Client: The target is an anti-sigma factor antagonist from Bacillota: MENGANYKVRGTVLYALMPKEVDHHSSQEMKLGIAEARGKRKVTRLVFDFSKTDFMDSSGIGMILGRYKEMAAVGGEVFVKDASPRVKKILEMSGIYRIVQSWDGQNEERGR

The starting nanobody is: EVQLVESGGGLVQAGGSLRLSCVASGITLENKVLAWYRQPPGNERDWVATILDDLTYYADSVKGRFTVSRDNAKNTLYLQMNSLEPEDTATYYCWDLGDDIWGQGTLVTVSS

This is the structural model for those sequences.
Amino acid sequence: MENGANYKVRGTVLYALMPKEVDHHSSQEMKLGIAEARGKRKVTRLVFDFSKTDFMDSSGIGMILGRYKEMAAVGGEVFVKDASPRVKKILEMSGIYRIVQSWDGQNEERGR
Amino acid sequence: EVQLVESGGGLVQAGGSLRLSCVASGITLENKVLAWYRQPPGNERDWVATILDDLTYYADSVKGRFTVSRDNAKNTLYLQMNSLEPEDTATYYCWDLGDDIWGQGTLVTVSS
């Protein structure tokens, strides 16, 4: 249905709602969308929400790692939310969970 | 034709060091998400380290002992392994996550 990413800021938390398919094209669009959102507001936590994502290839991993580097440079944090088993597999294969965290209900409550 | 070729494995005593190399042909490693994996005898492949540009991160079991690096001029990925332990015995593989290409592996044996 919807294939685009959406961005919301609540407090200092930027939520990036990932598209149905995260590929090279959508990853490049997301780099720009996140940069724009961060340029408008102070962001200390960036959350990648995979709740509507069916598929992600390796370009999505590169996009997430690049954003991690940018956030870490300013003392910020990066999180993953609602990854399906399929999406979780490629995240795990990159080892990315050693440097990003799972976003849970306690985090969501604080980010309101 | 695209290949990744690992080398530098061998037999080493506990406490010793080795440097593994992974040379690419047919593709350029610069700006790629690259990883090292290892497969201990009789076990599945385990993630060791990932690199994207100057961002590096490691499995807990090797952090502080192993260093991943890249030389773009030589189109080569490296793994410097220090303070080796018998538990590090495995076949080590390099992986270009973006192109989903694996090397054939290089055997590291660490003796007591």
């Amino acid at each position: 249905m919807e294939n685009g990413a959406n961005y919301k800021v609540r407090g200092t938390v930027l939520y990036a709602l990932m598209p149905k398919e995260v590929d090279h094209h959508s990853s490049q669009e997301m780099k720009l969308g996140i940069a724009e959102a961060r340029g408008k507001r102070k962001v200390t936590r960036l959350v990648f929400d995979f709740s509507k994502t069916d598929f992600m290839d390796s370009s999505g991993i590169g996009m997430i790692l690049g954003r991690y580097k940018e956030m870490a440079a300013v003392g910020g944090e990066v999180f993953v939310k609602d990854a399906s088993p399929r999406v979780k597999k490629i995240l795990e294969m990159s080892g990315i969970y050693r440097i990003v965290q799972s976003w849970d209900g306690q985090n969501e409550e604080r980010g309101r | 034709e695209v290949q990744l070729v690992e080398s530098g494995g061998g037999l080493v005593q506990a406490g010793g060091s080795l440097r593994l190399s992974c040379v690419a042909s047919g593709i350029t490693l610069e700006n790629k998400v690259l990883a090292w994996y290892r497969q201990p005898p009789g076990n599945e492949r385990d993630w060791v380290a990932t690199i994207l540009d100057d961002l590096t991160y490691y499995a807990d079991s090797v952090k502080g002992r192993f260093t991943v690096s890249r030389d773009n001029a030589k189109n080569t990925l490296y793994l410097q392994m220090n303070s080796l332990e018998p538990e590090d015995t495995a076949t080590y593989y390099c992986w270009d996550l973006g192109d989903d290409i694996w090397g054939q592996g290089t055997l590291v044996t660490v003796s007591s």

Where do they meet?

Consultant: At a mostly helical site spanning target S58 to K69 and M93 to I99. The binder's CDR2 covers target L65 and reaches K69, while CDR3 meets target S58, I61 and M93. All structures and binding changes here are predictions, not measurements. Numbering is sequential along each chain, without an antibody scheme, and mutations are always the binder's.

Client: What does D53E+G98N do?

Consultant: It ranks better and becomes the parent sequence. In CDR2, D53 only grazes target K69, whereas the longer E53 forms a salt bridge. In CDR3, N98 loses glycine's backbone hydrogen bond to target S58. The bridge may explain the gain, but neither mutation appears alone.

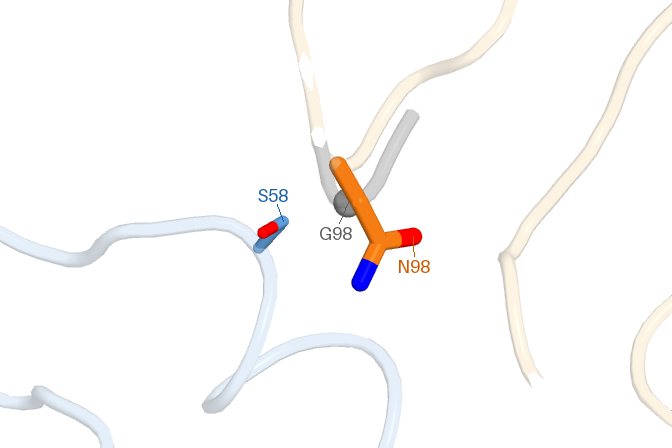
G98N beside target S58, with the old residue gray, the new orange and the target blue. Each close-up shows one of several predicted models, with close polar atoms joined by dashes; only those that persist from model to model count as bonds in the text.

Client: And L55M+Y57V+W95R?

Consultant: That mutant ranks far lower. In CDR2, M55 keeps target Y68 but trades L65 and K69 for I99. Binder Y57 lies against target L65, G95, I96 and I99; valine leaves that hydrophobic patch for R98. In CDR3, R95 gives up tryptophan's contact with target M93. Lost nonpolar packing is a likely cause.

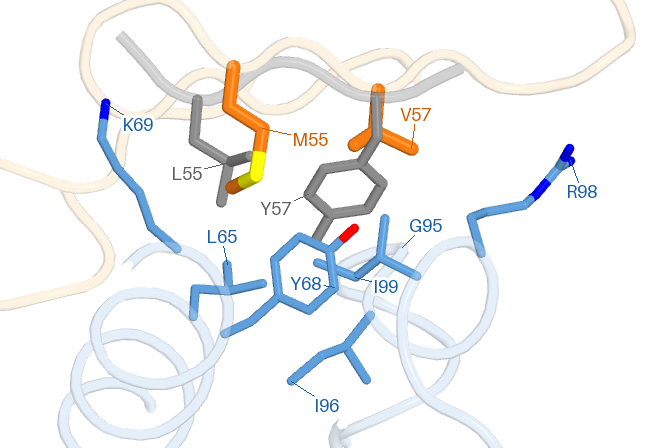
Y57V+L55M among target L65, Y68, K69, G95, I96, R98 and I99.

Client: How about V33I+L55R+Y57Q?

Consultant: It comes out far behind, with no reliable placement on the target. All three original residues, including V33 in CDR1, touch target L65, so two polar replacements may suit that greasy surface poorly.

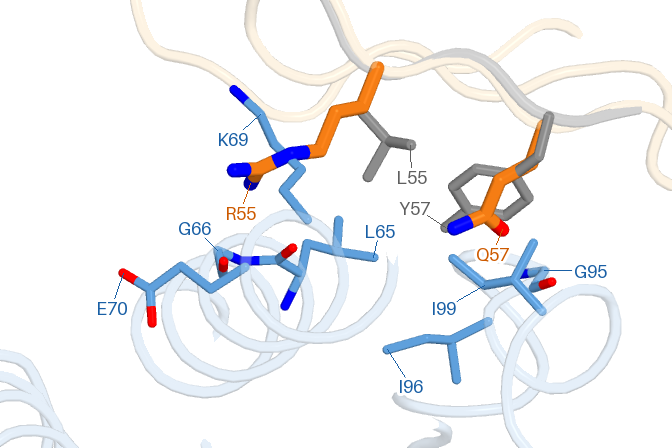
Y57Q+L55R laid onto the parent's pose, near target L65, K69 and I99.

Client: What happens with L52Q+Y57L+N98L?

Consultant: It is predicted to bind far worse, and the binder shifts. In CDR2, Q52 leaves target L65 for S58 and G62, while L57 keeps the patch but loses tyrosine's hydrogen bond to the target S94 backbone. Binder L98 gains packing around target S58, apparently too little to offset losing the bridges from binder E53 and D54 to target K69.

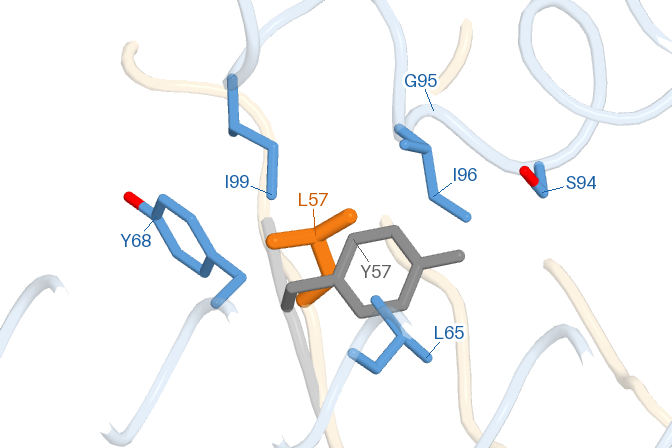
Y57L near target L65, S94 and I99, with the old binder laid onto the new pose.

Client: And D54S+L55N?

Consultant: The pair is predicted to be severely damaging, and no dependable pose emerges. It removes an acid paired with target K69 and a leucine resting on target L65, Y68 and K69. Either loss could matter.

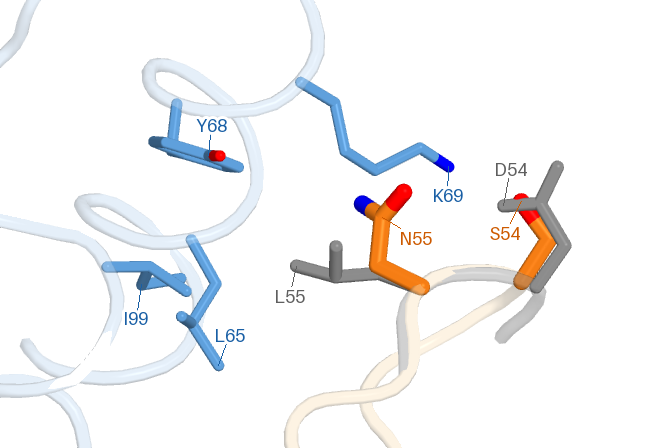
L55N+D54S laid onto the parent's pose, beside target L65, Y68 and K69.

Client: How does N31D+L52W+Y57I fare?

Consultant: It comes out ahead, and all three mutations join the parent sequence. The broad W52 ring extends leucine's contact with target L65 to G66 and K69. That may compensate for binder I57, which retains only target G95 and I99. Position 31, in CDR1, makes no lasting contact either way.

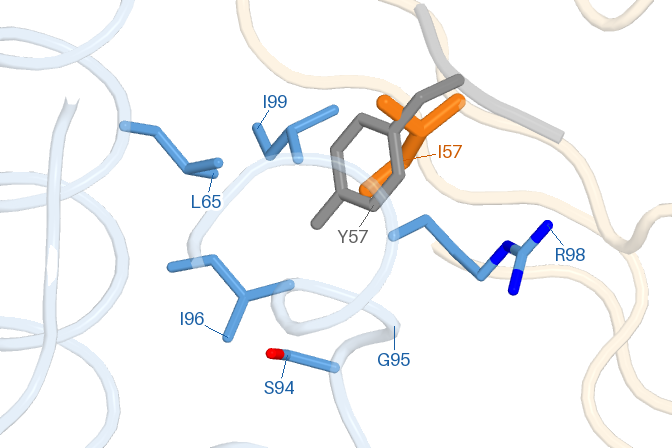
Y57I beside target L65, S94, G95 and I99.

Client: What about W95M+N98H?

Consultant: This ranks far worse. Binder H98 hydrogen-bonds to target S58, which asparagine only brushes, but binder M95 hardly reaches target M93. A flexible chain probably cannot replace tryptophan's flat face there.

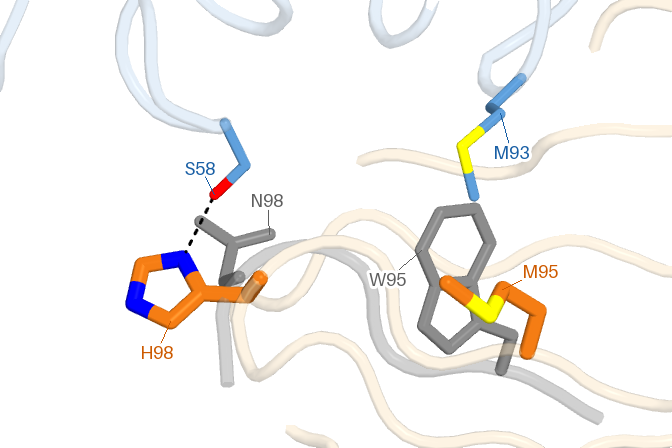
N98H+W95M with target S58 and M93.

Client: And V33Y+W95V?

Consultant: It falls far behind in the prediction, without a trustworthy pose. Binder V33 sits against target I61 and L65, where tyrosine may be too bulky, and valine at 95 may be too short for target M93.

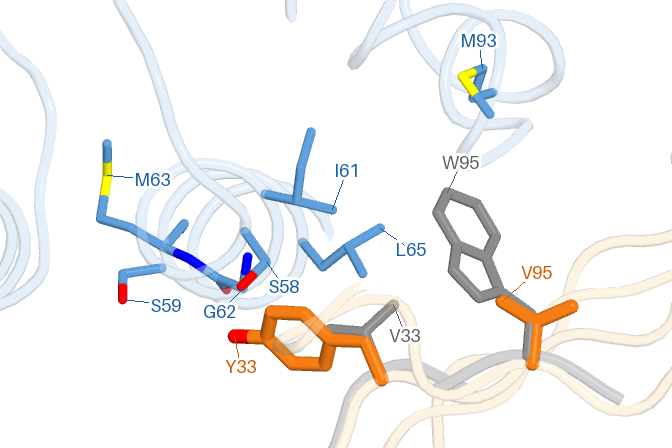
V33Y+W95V laid onto the parent's pose, near target I61, L65 and M93.

Client: What comes of W52H+W95Y?

Consultant: The mutant ranks lower. Binder Y95 preserves packing with target M93, but H52 exchanges target L65, G66 and K69 for G62. Binder E53 also loses its salt bridge, and L55 its contact with target Y68, suggesting a looser CDR2.

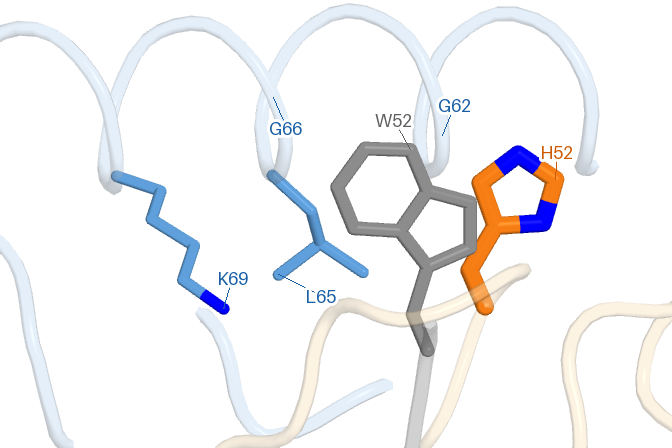
W52H with target G62, L65, G66 and K69.

Client: And W52F+I57F?

Consultant: It is predicted to be advantageous, and both mutations are carried forward. F52 covers target G62 and L65, releasing G66 and K69. F57 regains target L65 and I96 while keeping G95 and I99, and binder N98 adds a backbone hydrogen bond to target S58. The two rings plausibly fit well together around target L65.

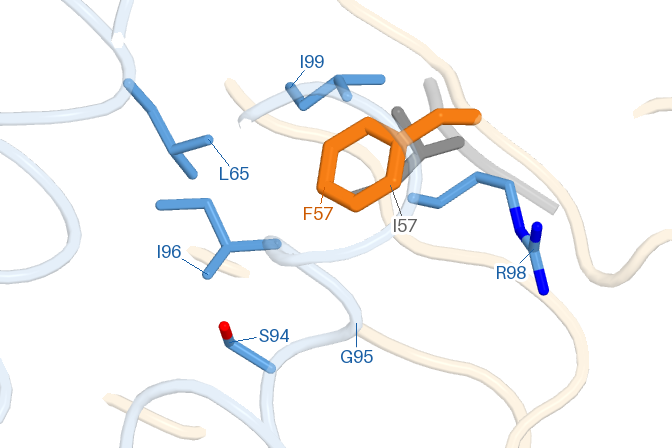
I57F among target L65, G95, I96 and I99.

Client: How does T50H+Y58E compare?

Consultant: It ranks far below the parent sequence, with no convincing pose. In CDR2, T50 hydrogen-bonds to the target S94 backbone, and histidine may not fit there. Binder Y58 only skims target R98, though its replacement could contribute.

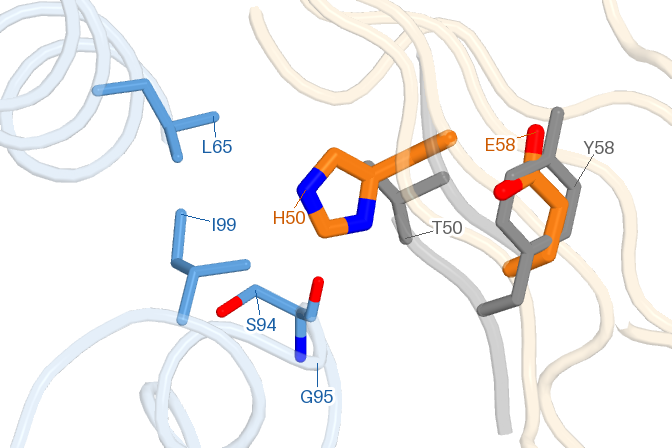
T50H+Y58E laid onto the parent's pose, near target L65, S94, G95 and I99.

Client: And V33Q+T50H?

Consultant: This too is predicted to bind far worse and cannot be placed reliably. Suspicion of histidine at 50 grows, but glutamine also puts a polar group where valine meets target I61 and L65, so the blame remains unsettled.

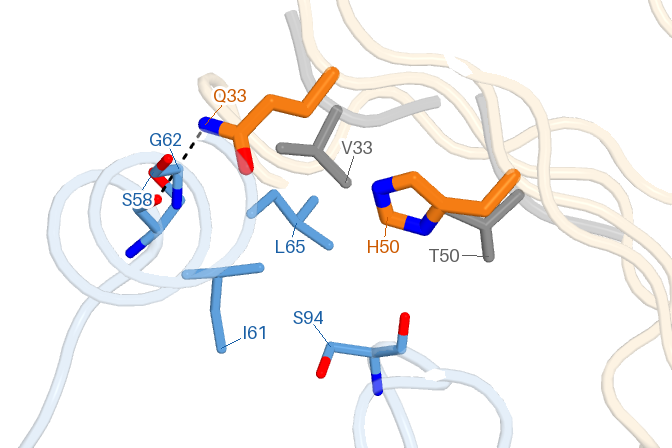
V33Q+T50H laid onto the parent's pose, near target I61, L65 and S94.

Client: What about F57I+L97W?

Consultant: It comes out far behind. I57 loses target L65 and I96 while picking up R98. In CDR3, W97 swaps leucine's contact with target S58 for M93. Binder W95 loses that methionine and N98 its hydrogen bond, so the new ring may displace its neighbours.

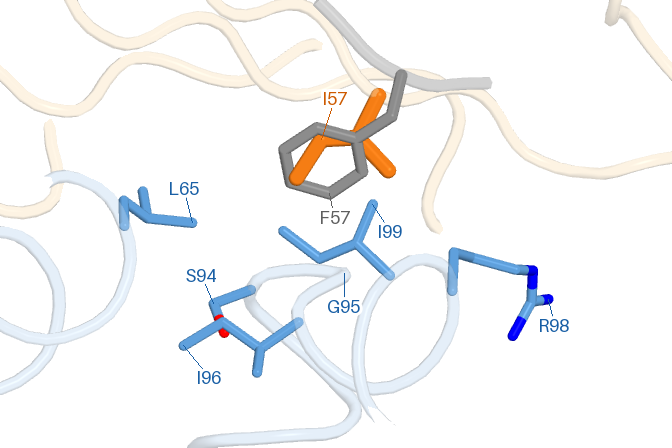
F57I beside target L65, G95, I96, R98 and I99.

Client: And F52G+F57W+Y58F?

Consultant: The combination is predicted to be strongly damaging. W57 keeps the patch and adds hydrogen bonds to the target backbone at S94 and G95, and binder position 58 stays peripheral. However, G52 scarcely touches target L65, binder V33 loses it, and both bridges to target K69 disappear. A side chain at 52 may support those surrounding contacts.

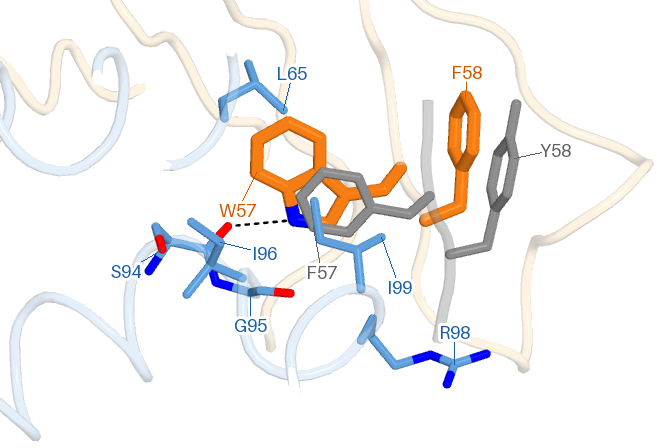
F57W+Y58F near target L65, S94, G95 and R98.

Client: What does E53D+N98G do?

Consultant: Restoring those starting residues ranks worse. D53 still bridges to target K69, and G98 keeps the backbone hydrogen bond to target S58, so the contacts don't explain the drop. The pair's earlier gain probably involves more than simply having a bridge.

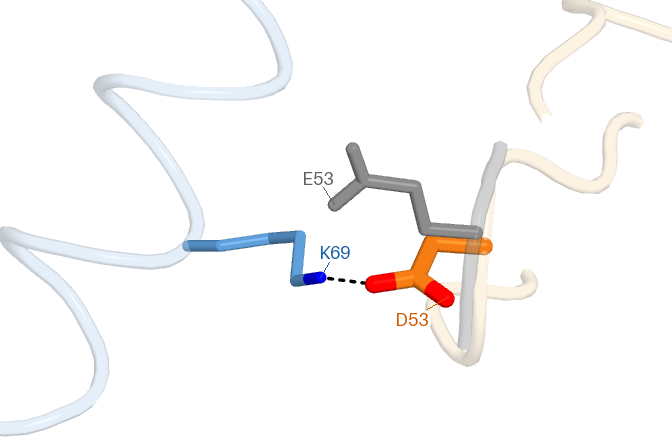
E53D beside target K69.

Client: And E53D+F57L?

Consultant: It ranks far lower. D53 keeps the salt bridge, but L57 touches only target I99, surrendering L65, G95 and I96. Poorer coverage of the patch is the likelier cause, although neither mutation is isolated.

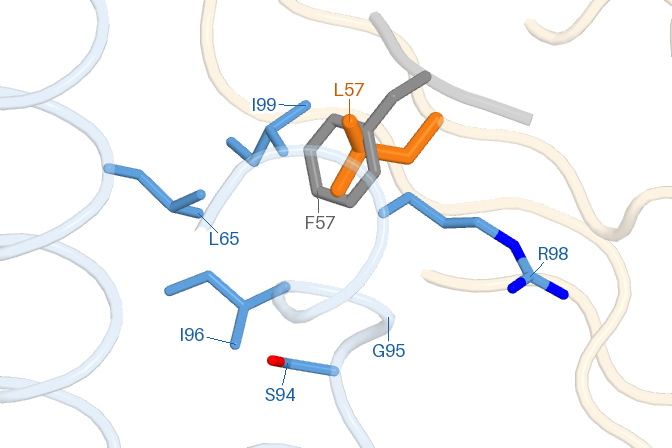
F57L among target L65, G95, I96 and I99.

Client: Which design ranks highest overall?

Consultant: The one carrying N31D+L52F+D53E+Y57F+G98N. It is predicted to bind far better than the start, with a confidently modelled interface: EVQLVESGGGLVQAGGSLRLSCVASGITLEDKVLAWYRQPPGNERDWVATIFEDLTFYADSVKGRFTVSRDNAKNTLYLQMNSLEPEDTATYYCWDLNDDIWGQGTLVTVSS

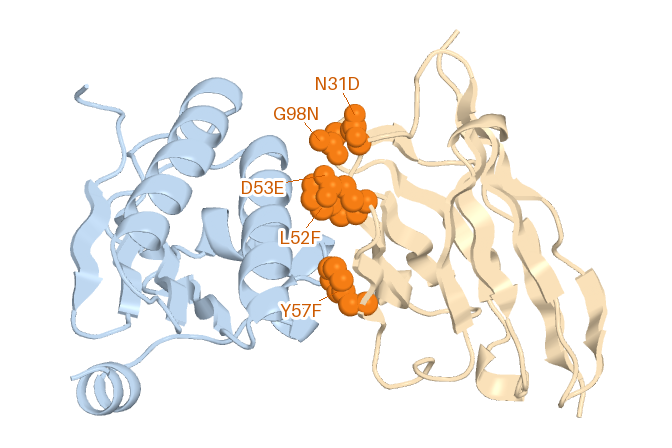
The final complex, with the target pale blue, the binder pale orange and side chains differing from the start as orange spheres.

Client: So what does this target want from a binder?

Consultant: The predictions favor hydrophobic cover around target L65: compact V33, leucine at 55, and phenylalanines at 52 and 57, the latter also reaching target G95, I96 and I99. They favor binder W95 against target M93, with L97 beside target I61.

Around that core, the preferred design pairs binder E53 and D54 with target K69, and sets framework W47 and D60 against target R98. Binder Y37 and T50 hydrogen-bond to the target backbone at M93 and S94, and binder N98's backbone bonds to target S58.

Because every mutant combines changes, single positions are judged by inference. Still, the predictions argue against polar residues at binder 33 and 55, extra bulk at 33, 50 and 97, glycine at 52, and nonaromatic residues at 95. They also disfavor gaining a hydrogen bond at the cost of core packing or the bridges to target K69.